A phenylalanine sits on one of the target's helices, offering its flat, greasy ring to anything that docks there. The target is the NACHT-NTPase and P-loop NTPases N-terminal domain-containing protein from Sordariales, possibly just one domain of it, and its partner is a 71-residue minibinder. All structures and outcomes here come from computation, not experiment.

The target: MEGFSTASAAATCSAISKKANETAFAIDTVAAEPRSSGHPDVQKELAFLSIRLQQLCQHSDQLASCLVDDPVVSPKLQAILAQVLPECDKAVTDVADEVSRVRSGSVTHAINLMAVSQYQRLVAAYSRIVIFASQLSTIDIDEEQESKLAHADAHQLLETVDTAAQHVRISSGIFVAPN

The starting binder: RRRAIRFLLILDYVVELLQAAFEDEEEGEKLIEKYGPEYREYYREASEEDKKFIREEAKEIIEKLKRRLKS

Structure prediction before any mutation:
Amino acid sequence: MEGFSTASAAATCSAISKKANETAFAIDTVAAEPRSSGHPDVQKELAFLSIRLQQLCQHSDQLASCLVDDPVVSPKLQAILAQVLPECDKAVTDVADEVSRVRSGSVTHAINLMAVSQYQRLVAAYSRIVIFASQLSTIDIDEEQESKLAHADAHQLLETVDTAAQHVRISSGIFVAPN
Amino acid sequence: RRRAIRFLLILDYVVELLQAAFEDEEEGEKLIEKYGPEYREYYREASEEDKKFIREEAKEIIEKLKRRLKS
């Protein structure tokens, strides 16, 4: 095994799916809290982050199903999965950690909307590449031309991930300033 | 399988459009013009059962946003 295992990738997808769903629920809880009430910008940004995490949950479940159904994975798809899945898992973990800090923090601390917005964009970027990986895994027909186009789209999506990750770093990635 | 993937892509497009419209109405309109024909073509060719599924999932997303944006 050259460091890639379809079973391991499918397990990682399932872990991402579970964590994304749990984090979305936690965000919905924060959105219902008094510090979010009367703050439409906060409610809007949290709602979109929650929705993107739920999409990632659905997309990760779909990819896991595809990998179980067809465990033979092309070298190009292997490279994409080896890069994306660990990074996506870390991004969801980072969001979950920041949400946990929001929930445990003082109600007087303002939520950093820029950081929330940048994480929402990063999660959306990962969600798109994850579902496109499912598309790549189903291209086994006579469509070499379609396969080339799909890999080009996946490459562009990887570039958008890099951009979104940079924006998260610039915004510090912290939802609530530490005391 | 391919059908499920395409539905998920359509739903992603719906969220992207909603977010763009909330951030910048003109940018939302540009995205609708740029990407709308591609997704409308798929929707137009879909079976009535597939169209119903897409509409119900889109309604769920919109209702979720409405609940969170209540003031």

That ring is the target's Phe48, and the binder's first and third helices meet around it. Nearby, the target presents the positive charges of Arg52 and Arg128, and farther along, the hydrophobic Ile131. Mutations always refer to the binder, and each variant is compared with the working design, the best one so far.

Do R2W, A4G and K64Q together enhance affinity, reduce it or leave it alone? They are predicted to reduce it. The binder's Arg2 and Ala4 only graze the target, while its Lys64 rests on the target's Ile51 and hydrogen-bonds to Gln54. The variant has no reliable docking position, so its new contacts are unknown. Losing the lysine could matter, as could a helix-loosening glycine, and the starting design stays.

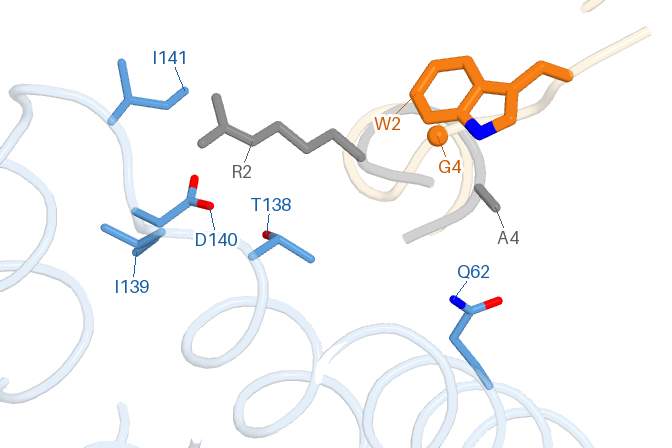
R2W and A4G overlaid on the working design's pose near the target's Gln62 and Thr138, with old side chains gray, new ones orange and target residues blue. Only one of the repeated predictions is pictured each time, with dashes for its possible hydrogen bonds; the text goes by what most predictions agree on, which may be fewer bonds.

Is E23N enhancing, neutral or detrimental? Detrimental, by prediction, so it is set aside. The binder's Glu23 forms a salt bridge with the target's Arg121, which a neutral asparagine cannot do. No clear pose emerges, suggesting that the starting interface leans on that pairing.

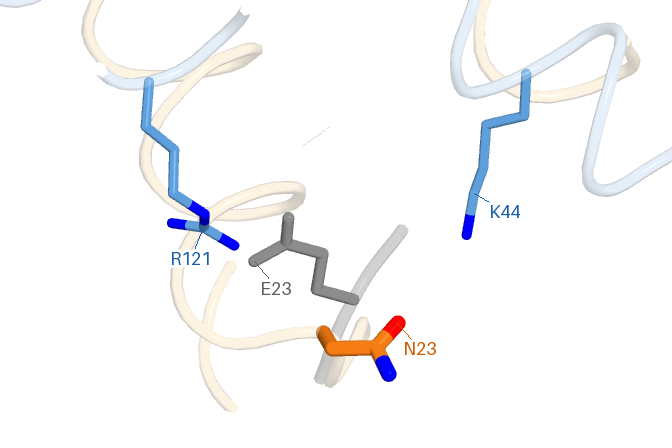
E23N overlaid on the working design's pose, with the target's Lys44 and Arg121.

What do R2I, L11N, D12E and L65M do to binding strength? Predicted strength decreases, and the set is dropped. Beforehand, the binder's Leu11 has a backbone hydrogen bond to the target's Gln55, Asp12 pairs with the target's Arg52 and Arg128, and Leu65 lies against its Phe48 and Ile51. With four changes and no trustworthy pose, no single mutation can be blamed.

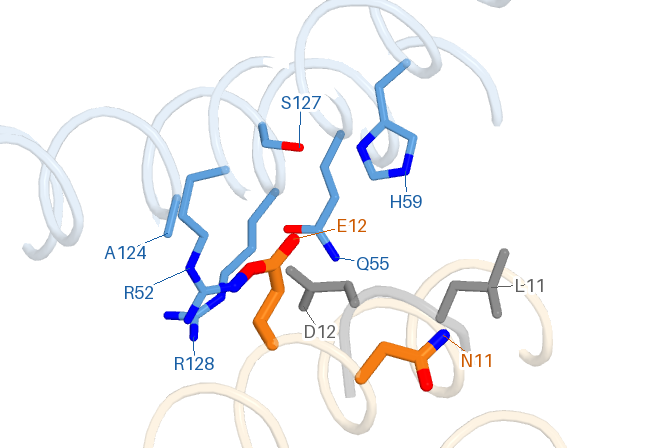
D12E and L11N near the target's Arg52, Gln55, His59 and Arg128.

Suppose D12W were present: would the binder be poorer? Yes, it is predicted to be, and Asp12 stays. The aspartate's salt bridges to the target's Arg52 and Arg128 are impossible for a bulky, uncharged tryptophan. The variant fails to dock convincingly, probably because this positive patch needs a negative partner.

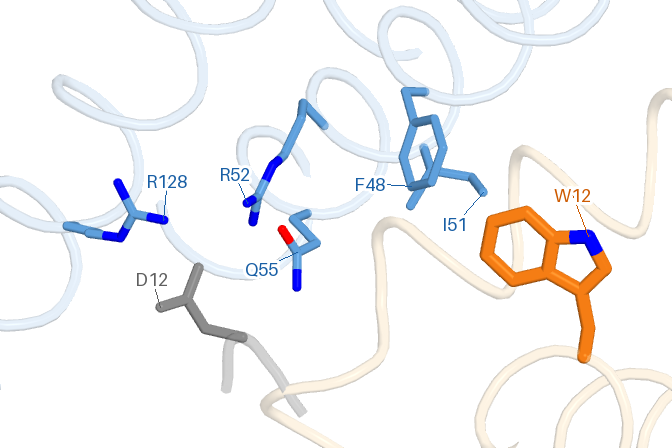
D12W overlaid on the working design's pose, with the target's Arg52, Gln55 and Arg128.

Does the variant with L9P, L11F and F22R retain less affinity than the working design? Yes, its computed affinity is lower and it is discarded. The binder's Leu9 covers the target's Ile131, and its Phe22 meets Phe48. Proline tends to break a helix and arginine replaces an aromatic contact with a charge, so either might explain why no dependable pose is found.

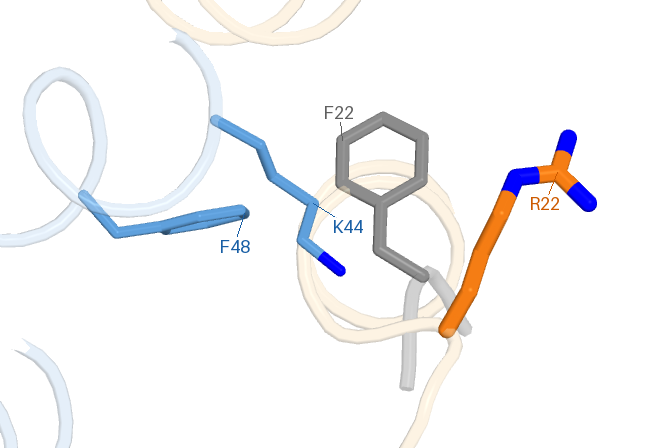
F22R overlaid on the working design's pose, beside the target's Lys44 and Phe48.

Are R1L, V15I, L65I and L69M predicted to strengthen or weaken binding? To weaken it, leaving the working design unchanged. R1L removes a salt bridge to the target's Asp69. The others reshape hydrophobic side chains that touch the target's Phe48, Ile51 or Lys44. Even conservative swaps can spoil a fit, but the pose is too uncertain to tell whether these do.

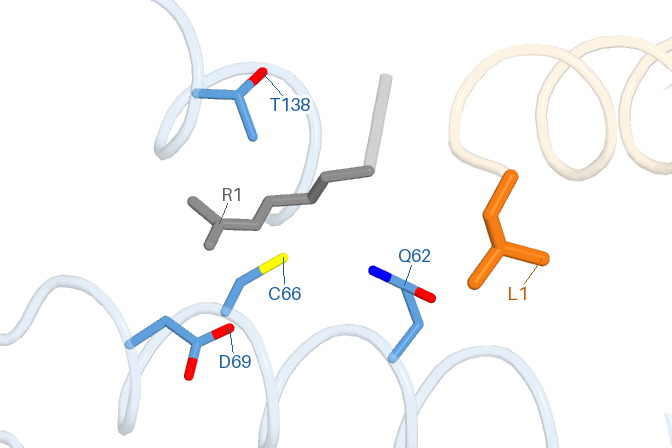
R1L overlaid on the working design's pose, near the target's Cys66, Asp69 and Thr138.

Do E16D, E23N, I61M and R68Y enhance affinity, reduce it or leave it alone? They greatly enhance predicted affinity, and this variant becomes the working design. The binder's Arg68 had a salt bridge to the target's Asp28 and touched Ala47. Tyr68 hydrogen-bonds to that same aspartate and spreads against the target's Ala31, Gln43, Leu46 and Ala47, a surface that seems to suit a ring with a polar tip.

The binder's Asp16 keeps the bridges to Arg52 and Arg128, and its Met61 just brushes Ile51. Asn23, unhelpful on its own earlier, now hydrogen-bonds to the target's Glu45 and touches Phe48. The tyrosine is a tempting explanation, but the gain belongs to the group.

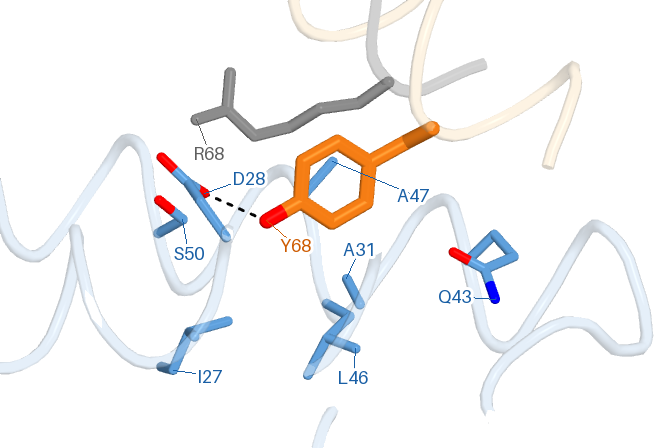
R68Y among the target's Asp28, Ala31, Gln43, Leu46 and Ala47.

Is D12Q enhancing, neutral or detrimental? Strongly detrimental in the prediction, so it is not kept. The binder's Asp12 now hydrogen-bonds to the target's Gln55 and touches His59, as well as bridging to both arginines. Glutamine can still form hydrogen bonds, yet no stable placement is found, which again points to the negative charge.

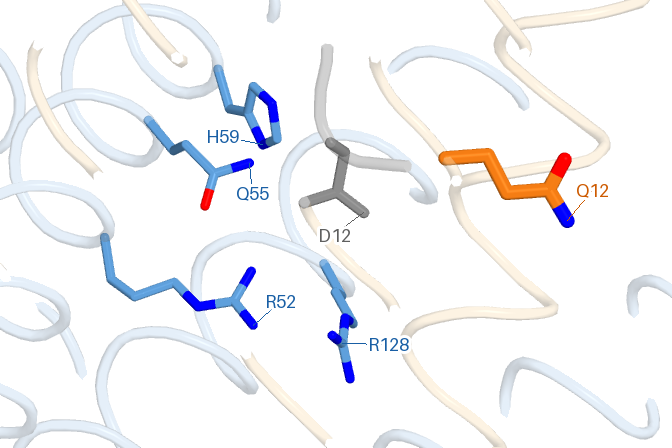
D12Q overlaid on the working design's pose, with the target's Arg52, Gln55, His59 and Arg128.

What do R3Y, L9E and F53W do to binding strength? Predicted strength falls sharply, and all three are left behind. The binder's Arg3 and Phe53 have no lasting target contact, while its Leu9 lies on the target's Ile131 and Gln135. A charge against isoleucine looks unfavorable, though without a credible pose that remains a guess.

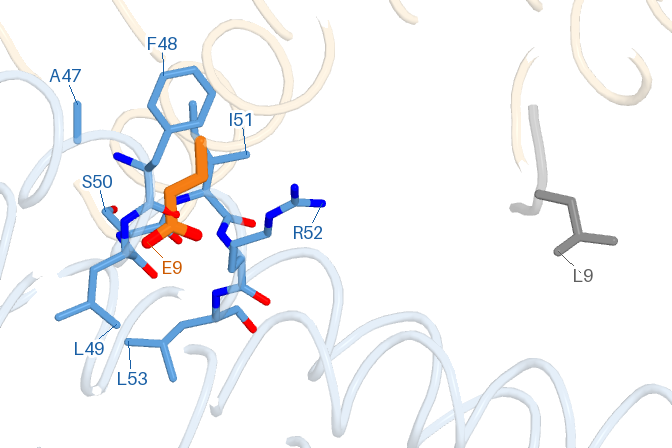
L9E overlaid on the working design's pose, with the target's Phe48, Ile51 and Arg52 among the residues drawn.

Suppose R3Y were present alone: would the binder be poorer? Yes, far poorer by prediction, with no clear pose, so Arg3 stays. This arginine has no steady partner on the target, and the contacts do not explain the result. It does mean that the previous loss cannot simply be pinned on L9E.

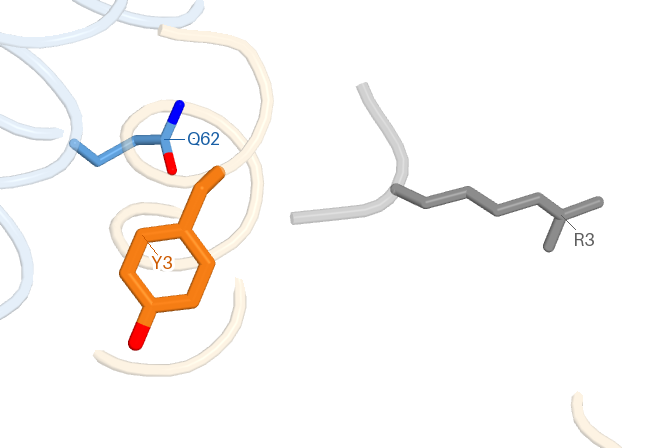
R3Y overlaid on the working design's pose, with the target's Gln62.

Does the variant with R1S, N23D and L65V retain less affinity than the working design? No, it is predicted to hold more, and it takes over as the working design. The binder's Asp23 exchanges the asparagine's contacts for a salt bridge with the target's Lys44, at the price of sitting near the like-charged Glu45. Val65 keeps touching Phe48 but lets go of Ile51, and Ser1, like the arginine before it, hardly meets the target.

Elsewhere, the binder's Tyr68 gains backbone-mediated hydrogen bonds with the target's Asp28 and Gln43, while Phe22 loses one with Lys44. The new charge pair may help, though it is not tested alone.

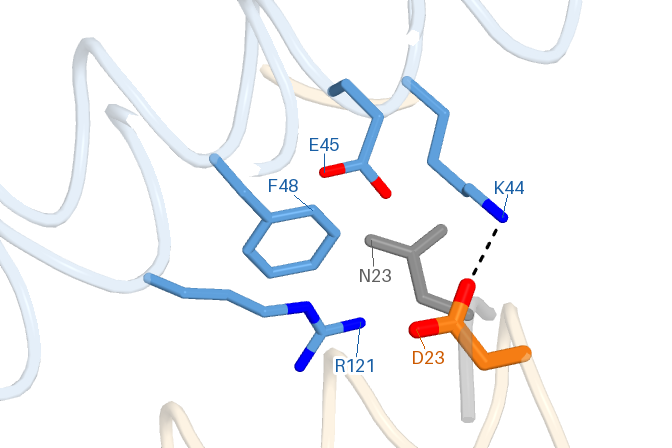
N23D with the target's Lys44, Glu45, Phe48 and Arg121.

Are S1A, I5N, L18M and Q19L predicted to strengthen or weaken binding? To weaken it greatly, so none carries forward. The binder's Ile5 nestles among the target's Gln62, Ile131, Ser134, Gln135 and Thr138. Its Leu18 and Gln19 both touch Phe48, and Gln19 also hydrogen-bonds to the target's Arg52 and Gln120. Making position 5 polar and position 19 nonpolar reverses the chemistry at both, a plausible reason the variant finds no convincing pose.

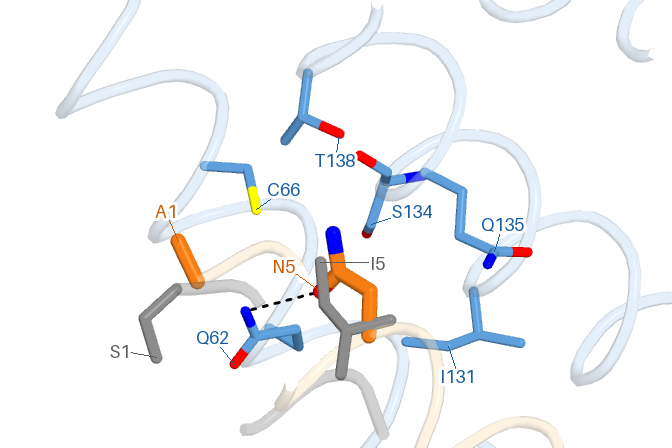
I5N and S1A near the target's Gln62, Ile131, Ser134 and Gln135.

Do F22Y, G28A, I32L and S71E enhance affinity, reduce it or leave it alone? They reduce computed affinity, and the working design stands. Tyr22 meets the target's Lys44 and Phe48 just as phenylalanine did, and binder positions 28 and 32 stay out of contact. The clearest loss is at the binder's tail, where Ser71 hydrogen-bonds to the target's Gln43 and Ala31 backbone, and Glu71 holds on to nothing.

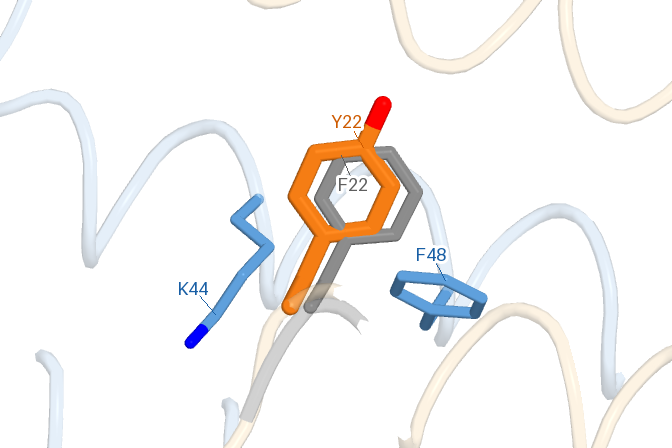
F22Y beside the target's Lys44 and Phe48.

Is L9V enhancing, neutral or detrimental? It is predicted to be detrimental, so leucine stays. Valine still touches the target's Ile131 but no longer reaches Gln135, and the binder's distant Tyr68 loses its backbone hydrogen bond with Gln43. Being hydrophobic is apparently not enough here, and the side chain may need leucine's length.

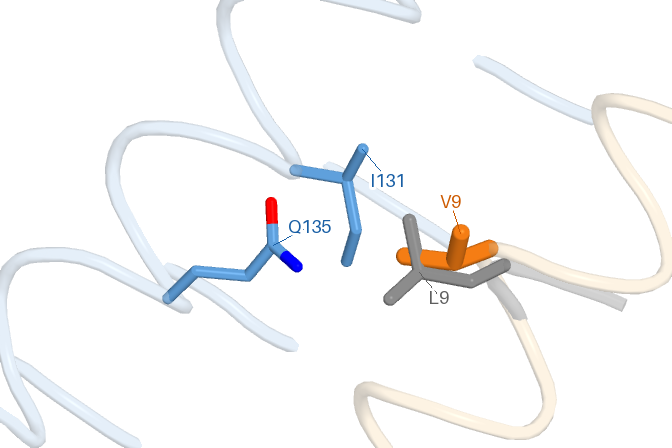
L9V with the target's Ile131 and Gln135.

What do R2Y, I5V and V15T do to binding strength? Modelled strength drops steeply, and the variant is dropped. The binder's Tyr2 remains marginal, and Val5 falls short of the target's Thr138. Thr15 gains a hydrogen bond to the target's Gln55 but loses valine's packing against Phe48 and Ile51, while the binder's Asp12 loses its own bond to Gln55. Trading hydrophobic cover for a polar contact looks like a poor bargain, although three changes share the result.

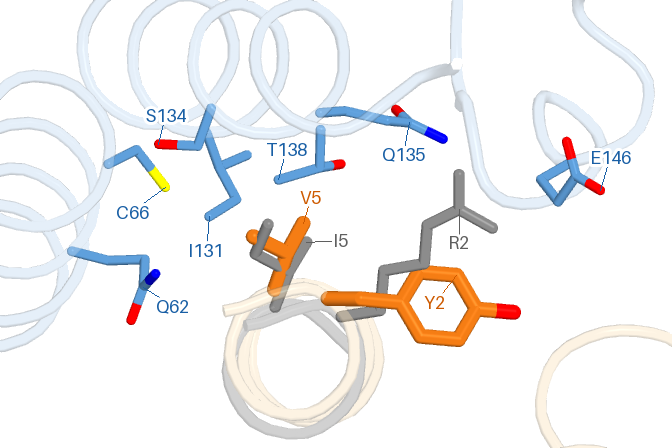
I5V and R2Y near the target's Gln62, Ile131, Gln135 and Thr138.

Suppose I5V, L8D, Q19Y and V65F were present: would the binder be poorer? Yes, much poorer in the prediction, and the set is rejected. The binder's Leu8 sits against the target's Gln58, His59, Gln62 and Ile131, where aspartate would probably bury a charge. Rings at binder positions 19 and 65 might also crowd Phe48. With no reliable pose, these causes cannot be separated.

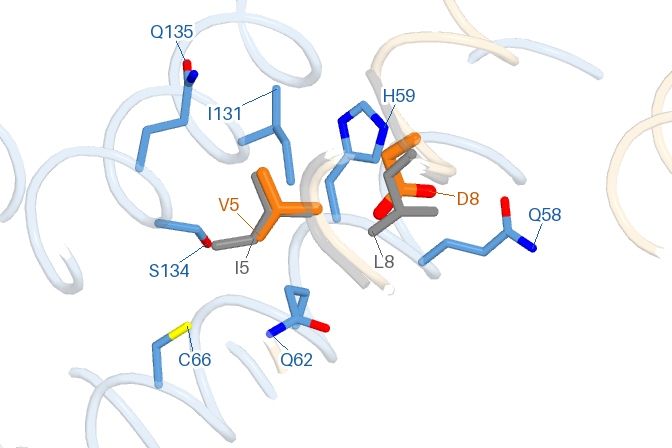
I5V and L8D overlaid on the working design's pose, near the target's His59, Gln62 and Ile131.

Does the D12E variant retain less affinity than the working design? No, its predicted affinity is higher, and it becomes the working design. Glutamate keeps the salt bridge to the target's Arg128 and the contact with His59. It gives up the hydrogen bond to Gln55, and its longer chain instead lies against both Gln55 and Arg128. Elsewhere, the binder's Met61 slips off Ile51.

Glutamine has nearly the same shape and fared badly, so the benefit seems to come from extra reach with the charge preserved. D12E also appeared in an earlier losing group, a reminder that a mutation's company and background can hide its value.

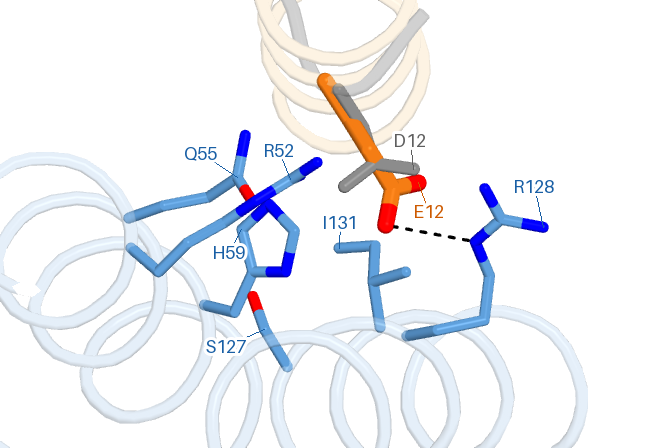
D12E with the target's Arg52, Gln55, His59 and Arg128.

Are Q19N, V65L and S71V predicted to strengthen or weaken binding? To weaken it substantially, so Gln19, Val65 and Ser71 remain. The shorter Asn19 keeps its hydrogen bond to the target's Gln120 but loses the one to Arg52, and Val71 cannot replace serine's bond to Gln43. Leu65 regains contact with the target's Ile51, yet the whole binder shifts and its Tyr68 loses a hydrogen bond to the Asp28 backbone. The restored packing apparently cannot make up for these losses.

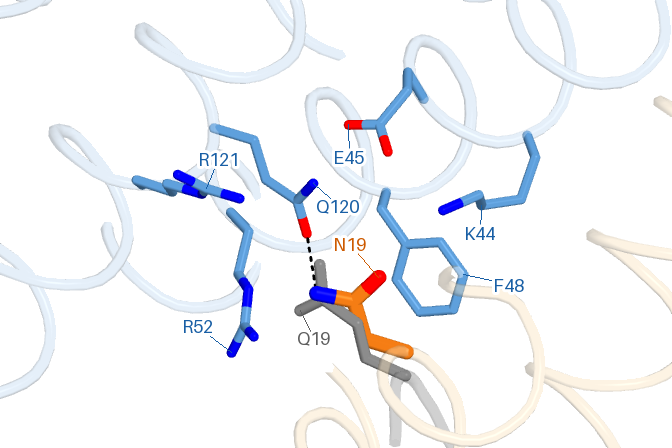
Q19N near the target's Phe48, Arg52 and Gln120.

The best design overall is the working design that took on D12E. It differs from the start by R1S, D12E, E16D, E23D, I61M, L65V and R68Y, and it has a confidently modelled interface and far stronger predicted binding.

Its sequence: SRRAIRFLLILEYVVDLLQAAFDDEEEGEKLIEKYGPEYREYYREASEEDKKFIREEAKEMIEKVKRYLKS

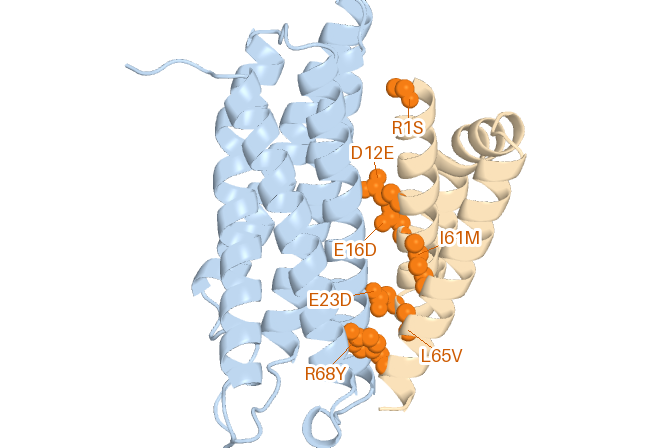
The final complex, with the target pale blue, the binder pale orange and the side chains that differ from the start as orange spheres.

For this target, the predictions favor two hydrophobic patches with acidic residues between them. The binder's Val15, Leu18, Phe22 and Val65 surround the target's Phe48, while its Ile5, Leu8 and Leu9 cover Ile131. Between these, binder positions 12 and 16 face the target's arginines, with glutamate preferred at 12 and aspartate serving at 16.

Around the edges, the favored binder has Gln19 reaching the target's Arg52 and Gln120, Asp23 pairing with Lys44, and Lys64 meeting Asp28, Ser50 and Gln54. Its Tyr68 both packs and hydrogen-bonds around the target's Asp28, and its Ser71 bonds to Gln43. Most of these were changed only in groups, so their individual worth is less certain.

The predictions argue against removing the charge at binder position 12, shortening Leu9 or putting tyrosine at position 3, and, more tentatively, against polar residues in the hydrophobic patches or giving up the hydrogen bonds of Gln19 and Ser71.